Client: The target is a DUF7673 family protein from Comamonas, possibly a single domain of it.

Target sequence: MPTDHPRLIDAELLAQLREAMKPMSPEEVARGKAALQRLFEFAQGFSGQPQKVACFLLSLYDSSRFTFDMTDLRALDKPVIQDCIAVLYMNSVRHNNVEKDIDGGEEALELLAARWNLGVQCEL

Starting minibinder: GKKEKKKNKRQRLIKKHKKLRSNEELLEEFIEFIEEAIEEGGEDSEELRKQLIVLKVMLYFVKIELVKVEKKMKQ

Modelled complex:
Amino acid sequence: MPTDHPRLIDAELLAQLREAMKPMSPEEVARGKAALQRLFEFAQGFSGQPQKVACFLLSLYDSSRFTFDMTDLRALDKPVIQDCIAVLYMNSVRHNNVEKDIDGGEEALELLAARWNLGVQCEL
Amino acid sequence: GKKEKKKNKRQRLIKKHKKLRSNEELLEEFIEFIEEAIEEGGEDSEELRKQLIVLKVMLYFVKIELVKVEKKMKQ
């Protein structure tokens, strides 16, 4: 027997979401872009955490080519997690692709993908 | 045949369910992380509260998908 889930949680949260989704101030945008740039520079490093951040960024850029396992965020240091959350917020509000907010744009992200050999998920 | 095809579909549902449960747990952890940062009176509480709402909405959609998947798994 399936149980209905509470509609009241949905309504209150949706009202809060409408307020949170209002256009970001220039200061908020600057902080979000700074967080994004820090993650992009971090993704240039070595080993597991930089690779996970690269997957995170690339999945926001082109989800059809790049998958990201959210549970990998547990492996990241807290400041990196905070930057990821800030970028998710900005991405949700602005509805633009991350390549518009990174120095070097789409070309920079394609180079990142090549660096980590990502995006060959449908390779047969 | 038909029996193997139905078994494979159910196995995909079980895998999807496990992934949704993992995402649910992660989002609950991140929500607690941001709530603790807000309570500490850190940097920009207003921006942290907006980030918190986005995480809560993500969790809500994960919970909705869990209900759908669980319903299909009982069929």

Consultant: All structures and outcomes here are computed predictions, with no experimental check.

Client: What happens with E to F at position 4 of the binder?

Consultant: The design ranks about the same. Neither side chain keeps a steady hold on the target. Binder E25 loses its salt bridge to target R74, with no apparent cost. The parent sequence, meaning the best so far, stays.

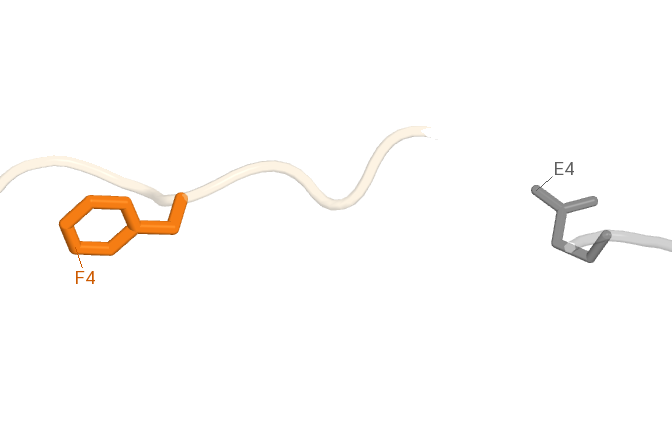
E to F at position 4, with no target residue near enough to draw; close-ups show old side chains gray, new ones orange and target residues blue. Dashes in these pictures mark polar contacts in a single prediction; the text follows the consensus of the predictions, so the two can differ.

Client: And E to W at position 29?

Consultant: The predicted effect is negative, so it is dropped. Glutamate forms a salt bridge with target R74, whereas tryptophan rests against R74 and I81. The added bulk probably cannot make up for the lost charge pairing.

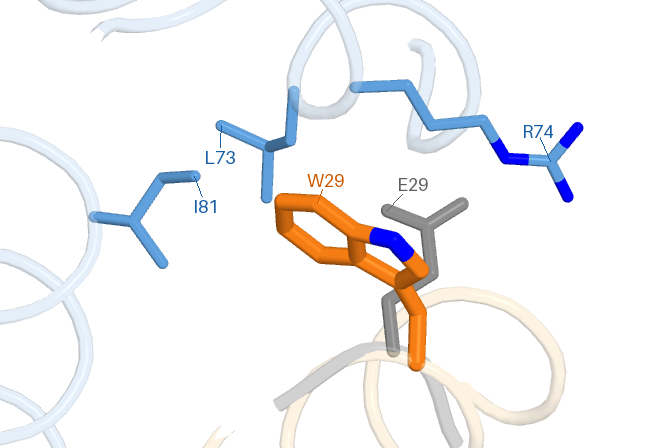
E to W at position 29, with target L73, R74 and I81.

Client: Take F to L at position 30, Q to F at position 51 and I to Q at position 53.

Consultant: That design is far less likely to bind, by the model, and has no reliable placement. In the parent sequence, F30 sits against target L73, I81 and I85, Q51 hydrogen-bonds to target Q82, and I53 covers target L13, Q16, L17 and A20. Any of these could be the costly loss.

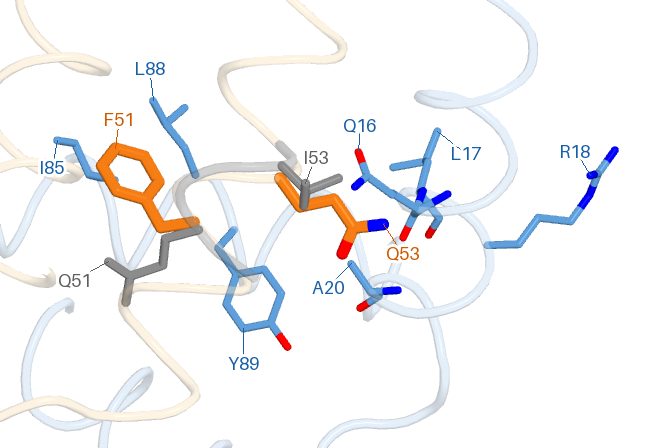
Q to F at position 51 and I to Q at position 53, overlaid on the earlier pose near target L17, A20, I85 and Y89.

Client: What about S to N at position 22, E to Q at position 25 and I to L at position 53?

Consultant: It ranks worse, and its placement is uncertain. S22 only grazes the target, but glutamine removes the charge E25 offers target R74, and leucine reshapes the side chain facing target L13 and L17. Their effects cannot be separated.

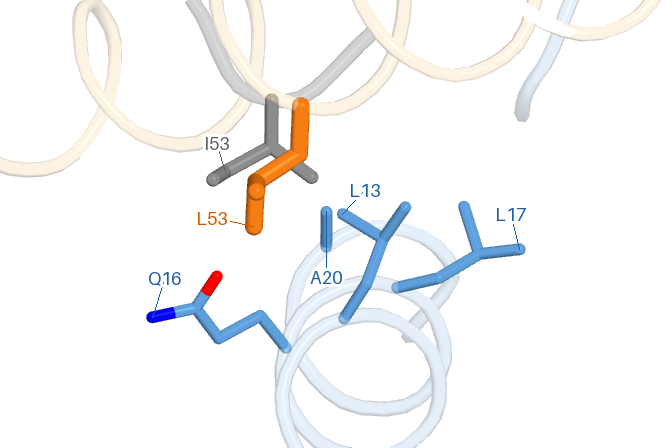
I to L at position 53, with target L13, Q16, L17 and A20.

Client: Suppose we combine E to W at position 25, D to S at position 44 and Y to K at position 60.

Consultant: Together they are expected to reduce affinity. W25 meets target M70, and K60, unlike the tyrosine, reaches target L13 and hydrogen-bonds to the backbone of R7. However, the salt bridges from E25 to target R74 and D44 to target R31 disappear. No single swap can be blamed, and none is kept.

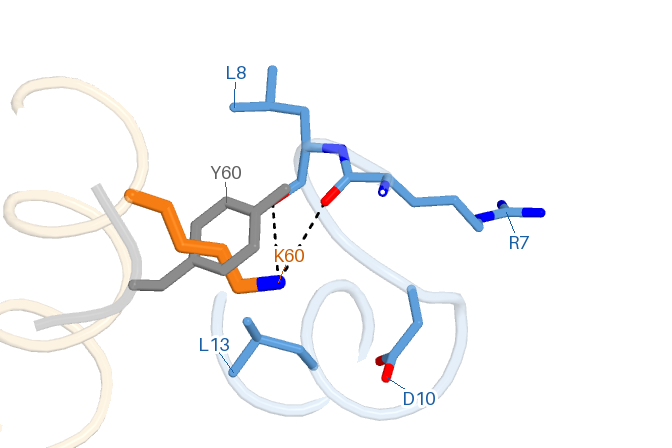
Y to K at position 60, with target R7, L8, D10 and L13.

Client: How does K to Q at position 50 fare?

Consultant: Far worse in the ranking, with no dependable pose. Lysine lays its long chain along target A20 and Y89 and pairs its charge with E28. Glutamine is shorter and neutral, so reach, charge or both seem important.

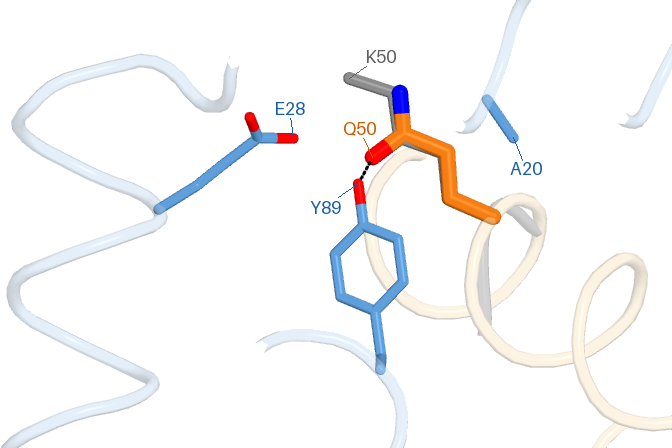
K to Q at position 50, with target A20, E28 and Y89.

Client: And V to S at position 54?

Consultant: The predicted effect is negative. Valine brushes target Y89 and S92, while serine brushes only Y89, and binder K56 and M58 lose their contacts with target L13 and M70. A small polar group may fill this space poorly. The starting design remains the parent sequence.

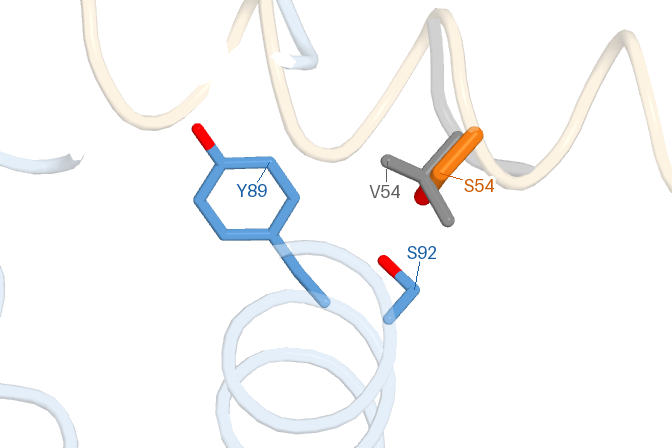
V to S at position 54, with target Y89 and S92.

Client: What does F to M at position 33 do?

Consultant: It is expected to enhance affinity greatly, and this design becomes the parent sequence. Phenylalanine lies against target K78 and Q82; methionine keeps both and also reaches I81. Its flexible, nonpolar chain plausibly fits better than a rigid ring. The gain comes despite losing the salt bridges of binder E25 and D44 and the hydrogen bond of Q51, suggesting these are dispensable.

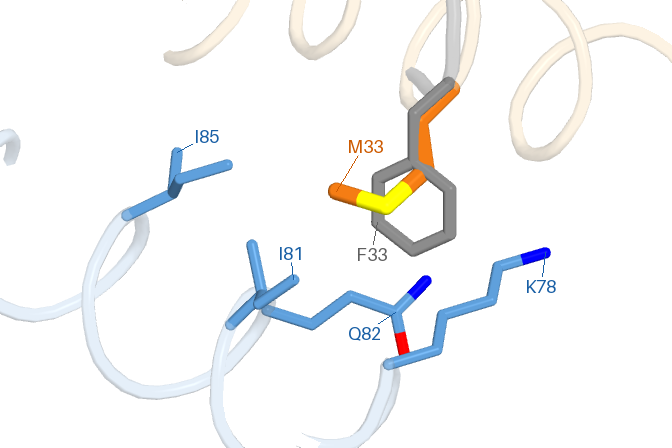
F to M at position 33, with target K78, I81, Q82 and I85.

Client: Then M to E at position 33?

Consultant: By the model, binding becomes far less likely, and no trustworthy pose emerges. Although target K78 offers an opposite charge, glutamate would put a carboxylate beside nonpolar I81, which is probably costly. Methionine stays.

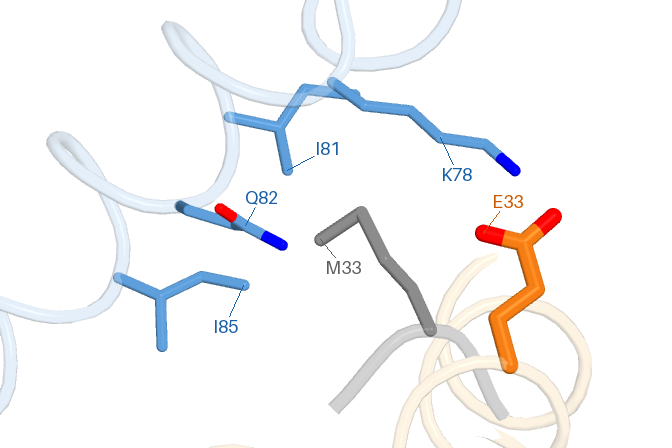
M to E at position 33, with target K78, I81, Q82 and I85.

Client: How about V to L at position 57?

Consultant: This design ranks worse. Valine touches target L13 and L17, but leucine retains only L17. The site may prefer valine's compact shape, so it stays.

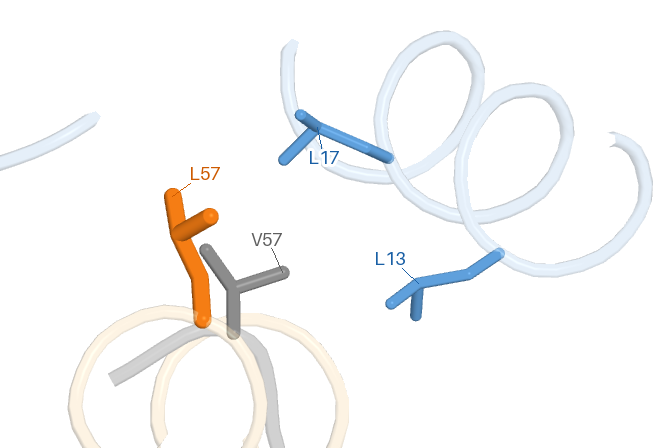
V to L at position 57, with target L13 and L17.

Client: And Y to W at position 60?

Consultant: The predicted effect is neutral. In the current parent sequence, tyrosine rests on target I9. Tryptophan does too, adding a hydrogen bond to the backbone of target P6, while binder I64 gains contact with target R7. These additions bring no clear benefit, and the swap is not adopted.

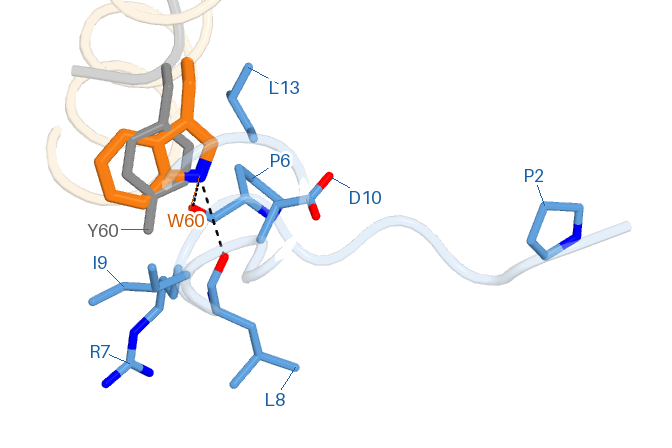
Y to W at position 60, with target P6, R7, L8 and I9.

Client: Consider A to T at position 37, K to L at position 50 and Q to I at position 51.

Consultant: The set is expected to reduce affinity sharply, and its pose is unreliable. A37 merely skims target Q82, while Q51 lies against target I85, A86 and Y89. Leucine cannot reproduce K50's salt bridge to target E28. That echoes the glutamine result at position 50, though the other swaps may contribute.

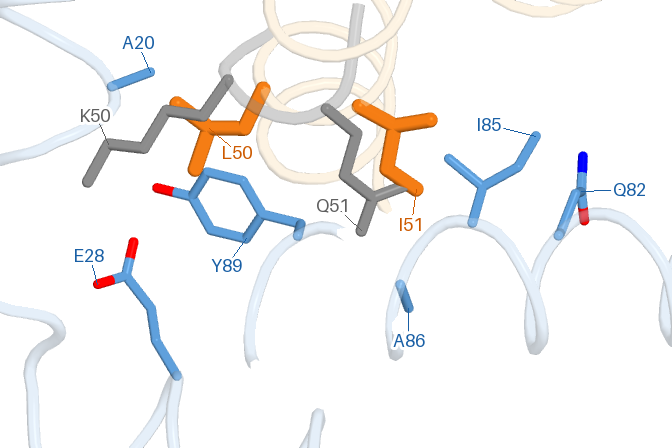
K to L at position 50 and Q to I at position 51, with target A20, E28, I85 and Y89.

Client: What about D to N at position 44, V to F at position 54 and Y to W at position 60?

Consultant: This design is more likely to bind, by the model, and becomes the parent sequence. Where V54 touches only target Y89, phenylalanine spans L88, Y89 and S92. W60 adds target L8 to I9, and N44 grazes target R31 where aspartate has no steady contact. Since W60 alone is neutral, better filling by F54 is a plausible explanation, but no design isolates it.

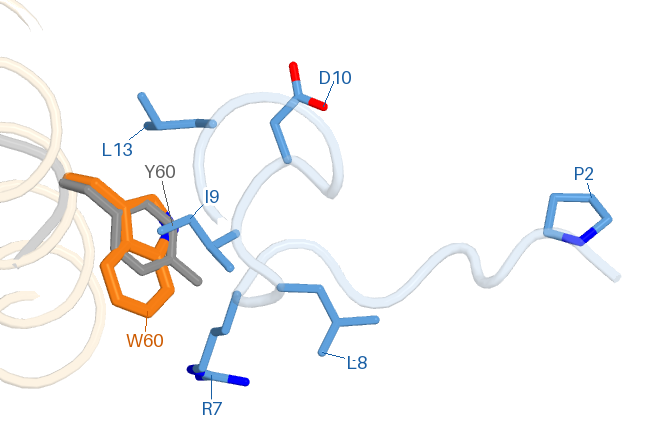
Y to W at position 60, with target R7, L8, I9 and L13.

Client: And E to Q at position 29, L to F at position 55 and I to V at position 64?

Consultant: The predicted effect is strongly negative. Q29 still touches target R74 but loses the salt bridge. F55 meets target I85 as leucine does, V64 adds target P6 to R7, and binder F54 slips off target L88. New salt bridges from binder E25 and E36 do not rescue the design. Losing E29's charge may hurt again, but the cause is unresolved.

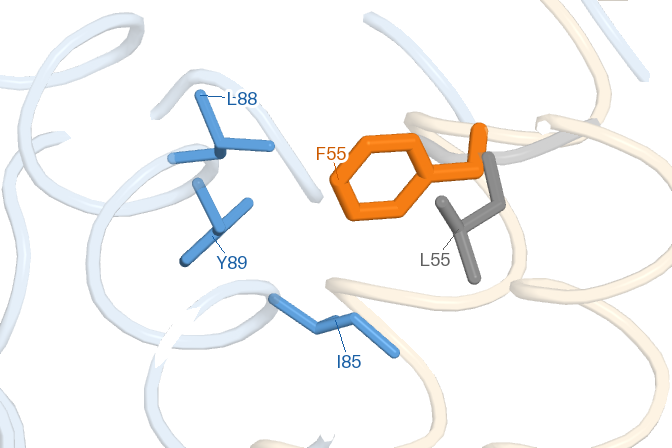
L to F at position 55, with target I85, L88 and Y89.

Client: Take K to R at position 19, L to V at position 26 and K to D at position 68.

Consultant: Predicted affinity is essentially unchanged, so the parent sequence stands. Arginine loses K19's salt bridge to target D69, valine preserves leucine's contacts with target M70, T71 and R74, and position 68 has no steady contact either way.

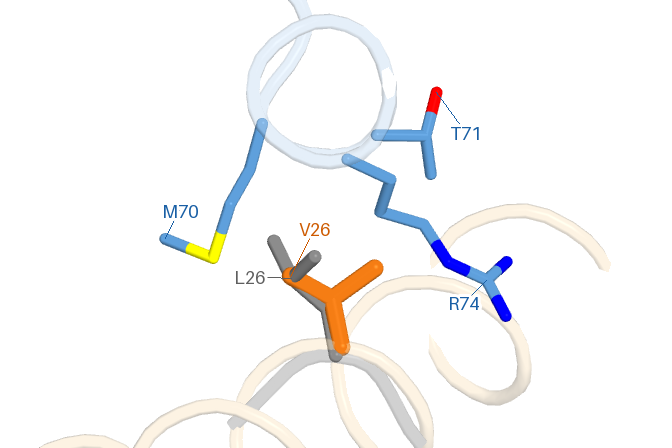
L to V at position 26, with target M70, T71 and R74.

Client: How does I to V at position 53 compare?

Consultant: It ranks level with the parent sequence and is not kept. Valine gives up target L13 but holds Q16, L17 and A20, so a smaller branched side chain appears sufficient.

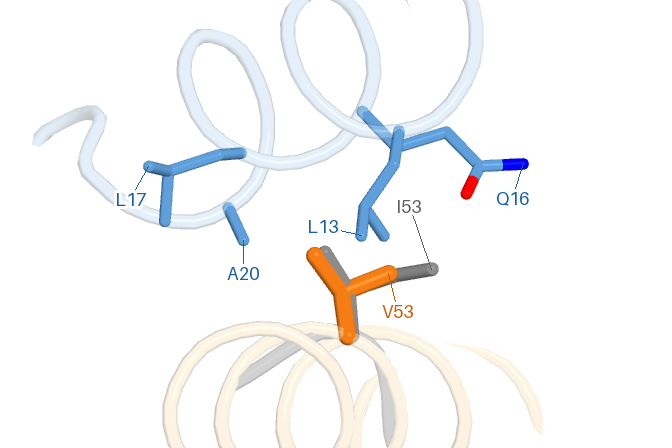
I to V at position 53, with target L13, Q16, L17 and A20.

Client: And K to E at position 71?

Consultant: The model sees no real difference, and lysine stays. Neither residue engages the target steadily, which probably explains why reversing the charge is tolerated.

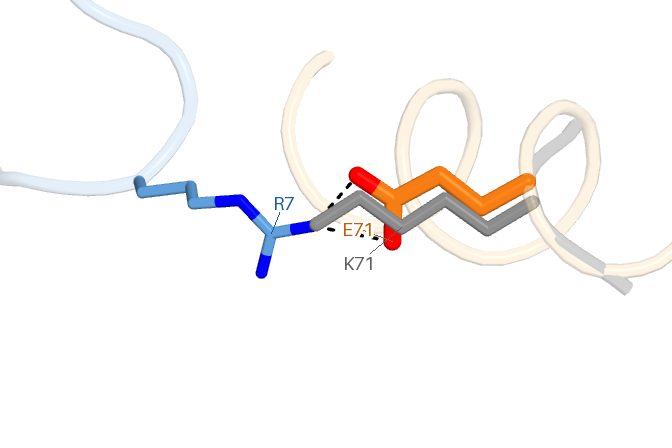
K to E at position 71, with target R7.

Client: Which design is best overall?

Consultant: The one carrying F to M at position 33, D to N at position 44, V to F at position 54 and Y to W at position 60. It ranks far better than the start, with a confidently predicted interface.

Its sequence: GKKEKKKNKRQRLIKKHKKLRSNEELLEEFIEMIEEAIEEGGENSEELRKQLIFLKVMLWFVKIELVKVEKKMKQ

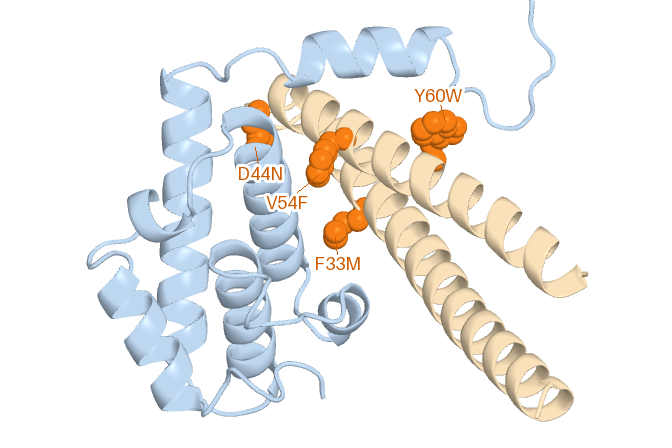
The final complex, with the target pale blue, the binder pale orange and side chains changed from the start as orange spheres.

Client: So what does this target want from a binder?

Consultant: The predictions favor nonpolar coverage from both binder helices, supported by specific charges. On the first helix, flexible M33 against target K78, I81 and Q82 gives the clearest gain, while F30 and I34 cover target I85. On the second, they favor isoleucine or valine at 53 and valine at 57 near target L17, and probably a large aromatic at 54 against target L88 and Y89. They also favor pairing binder K50 with target E28, and binder E29 with target R74.

Avoid glutamate at 33, serine at 54, leucine at 57, and removing the charge at 29 or 50. Positions 4 and 71 appear tolerant, and extra contacts alone do not ensure better predicted binding.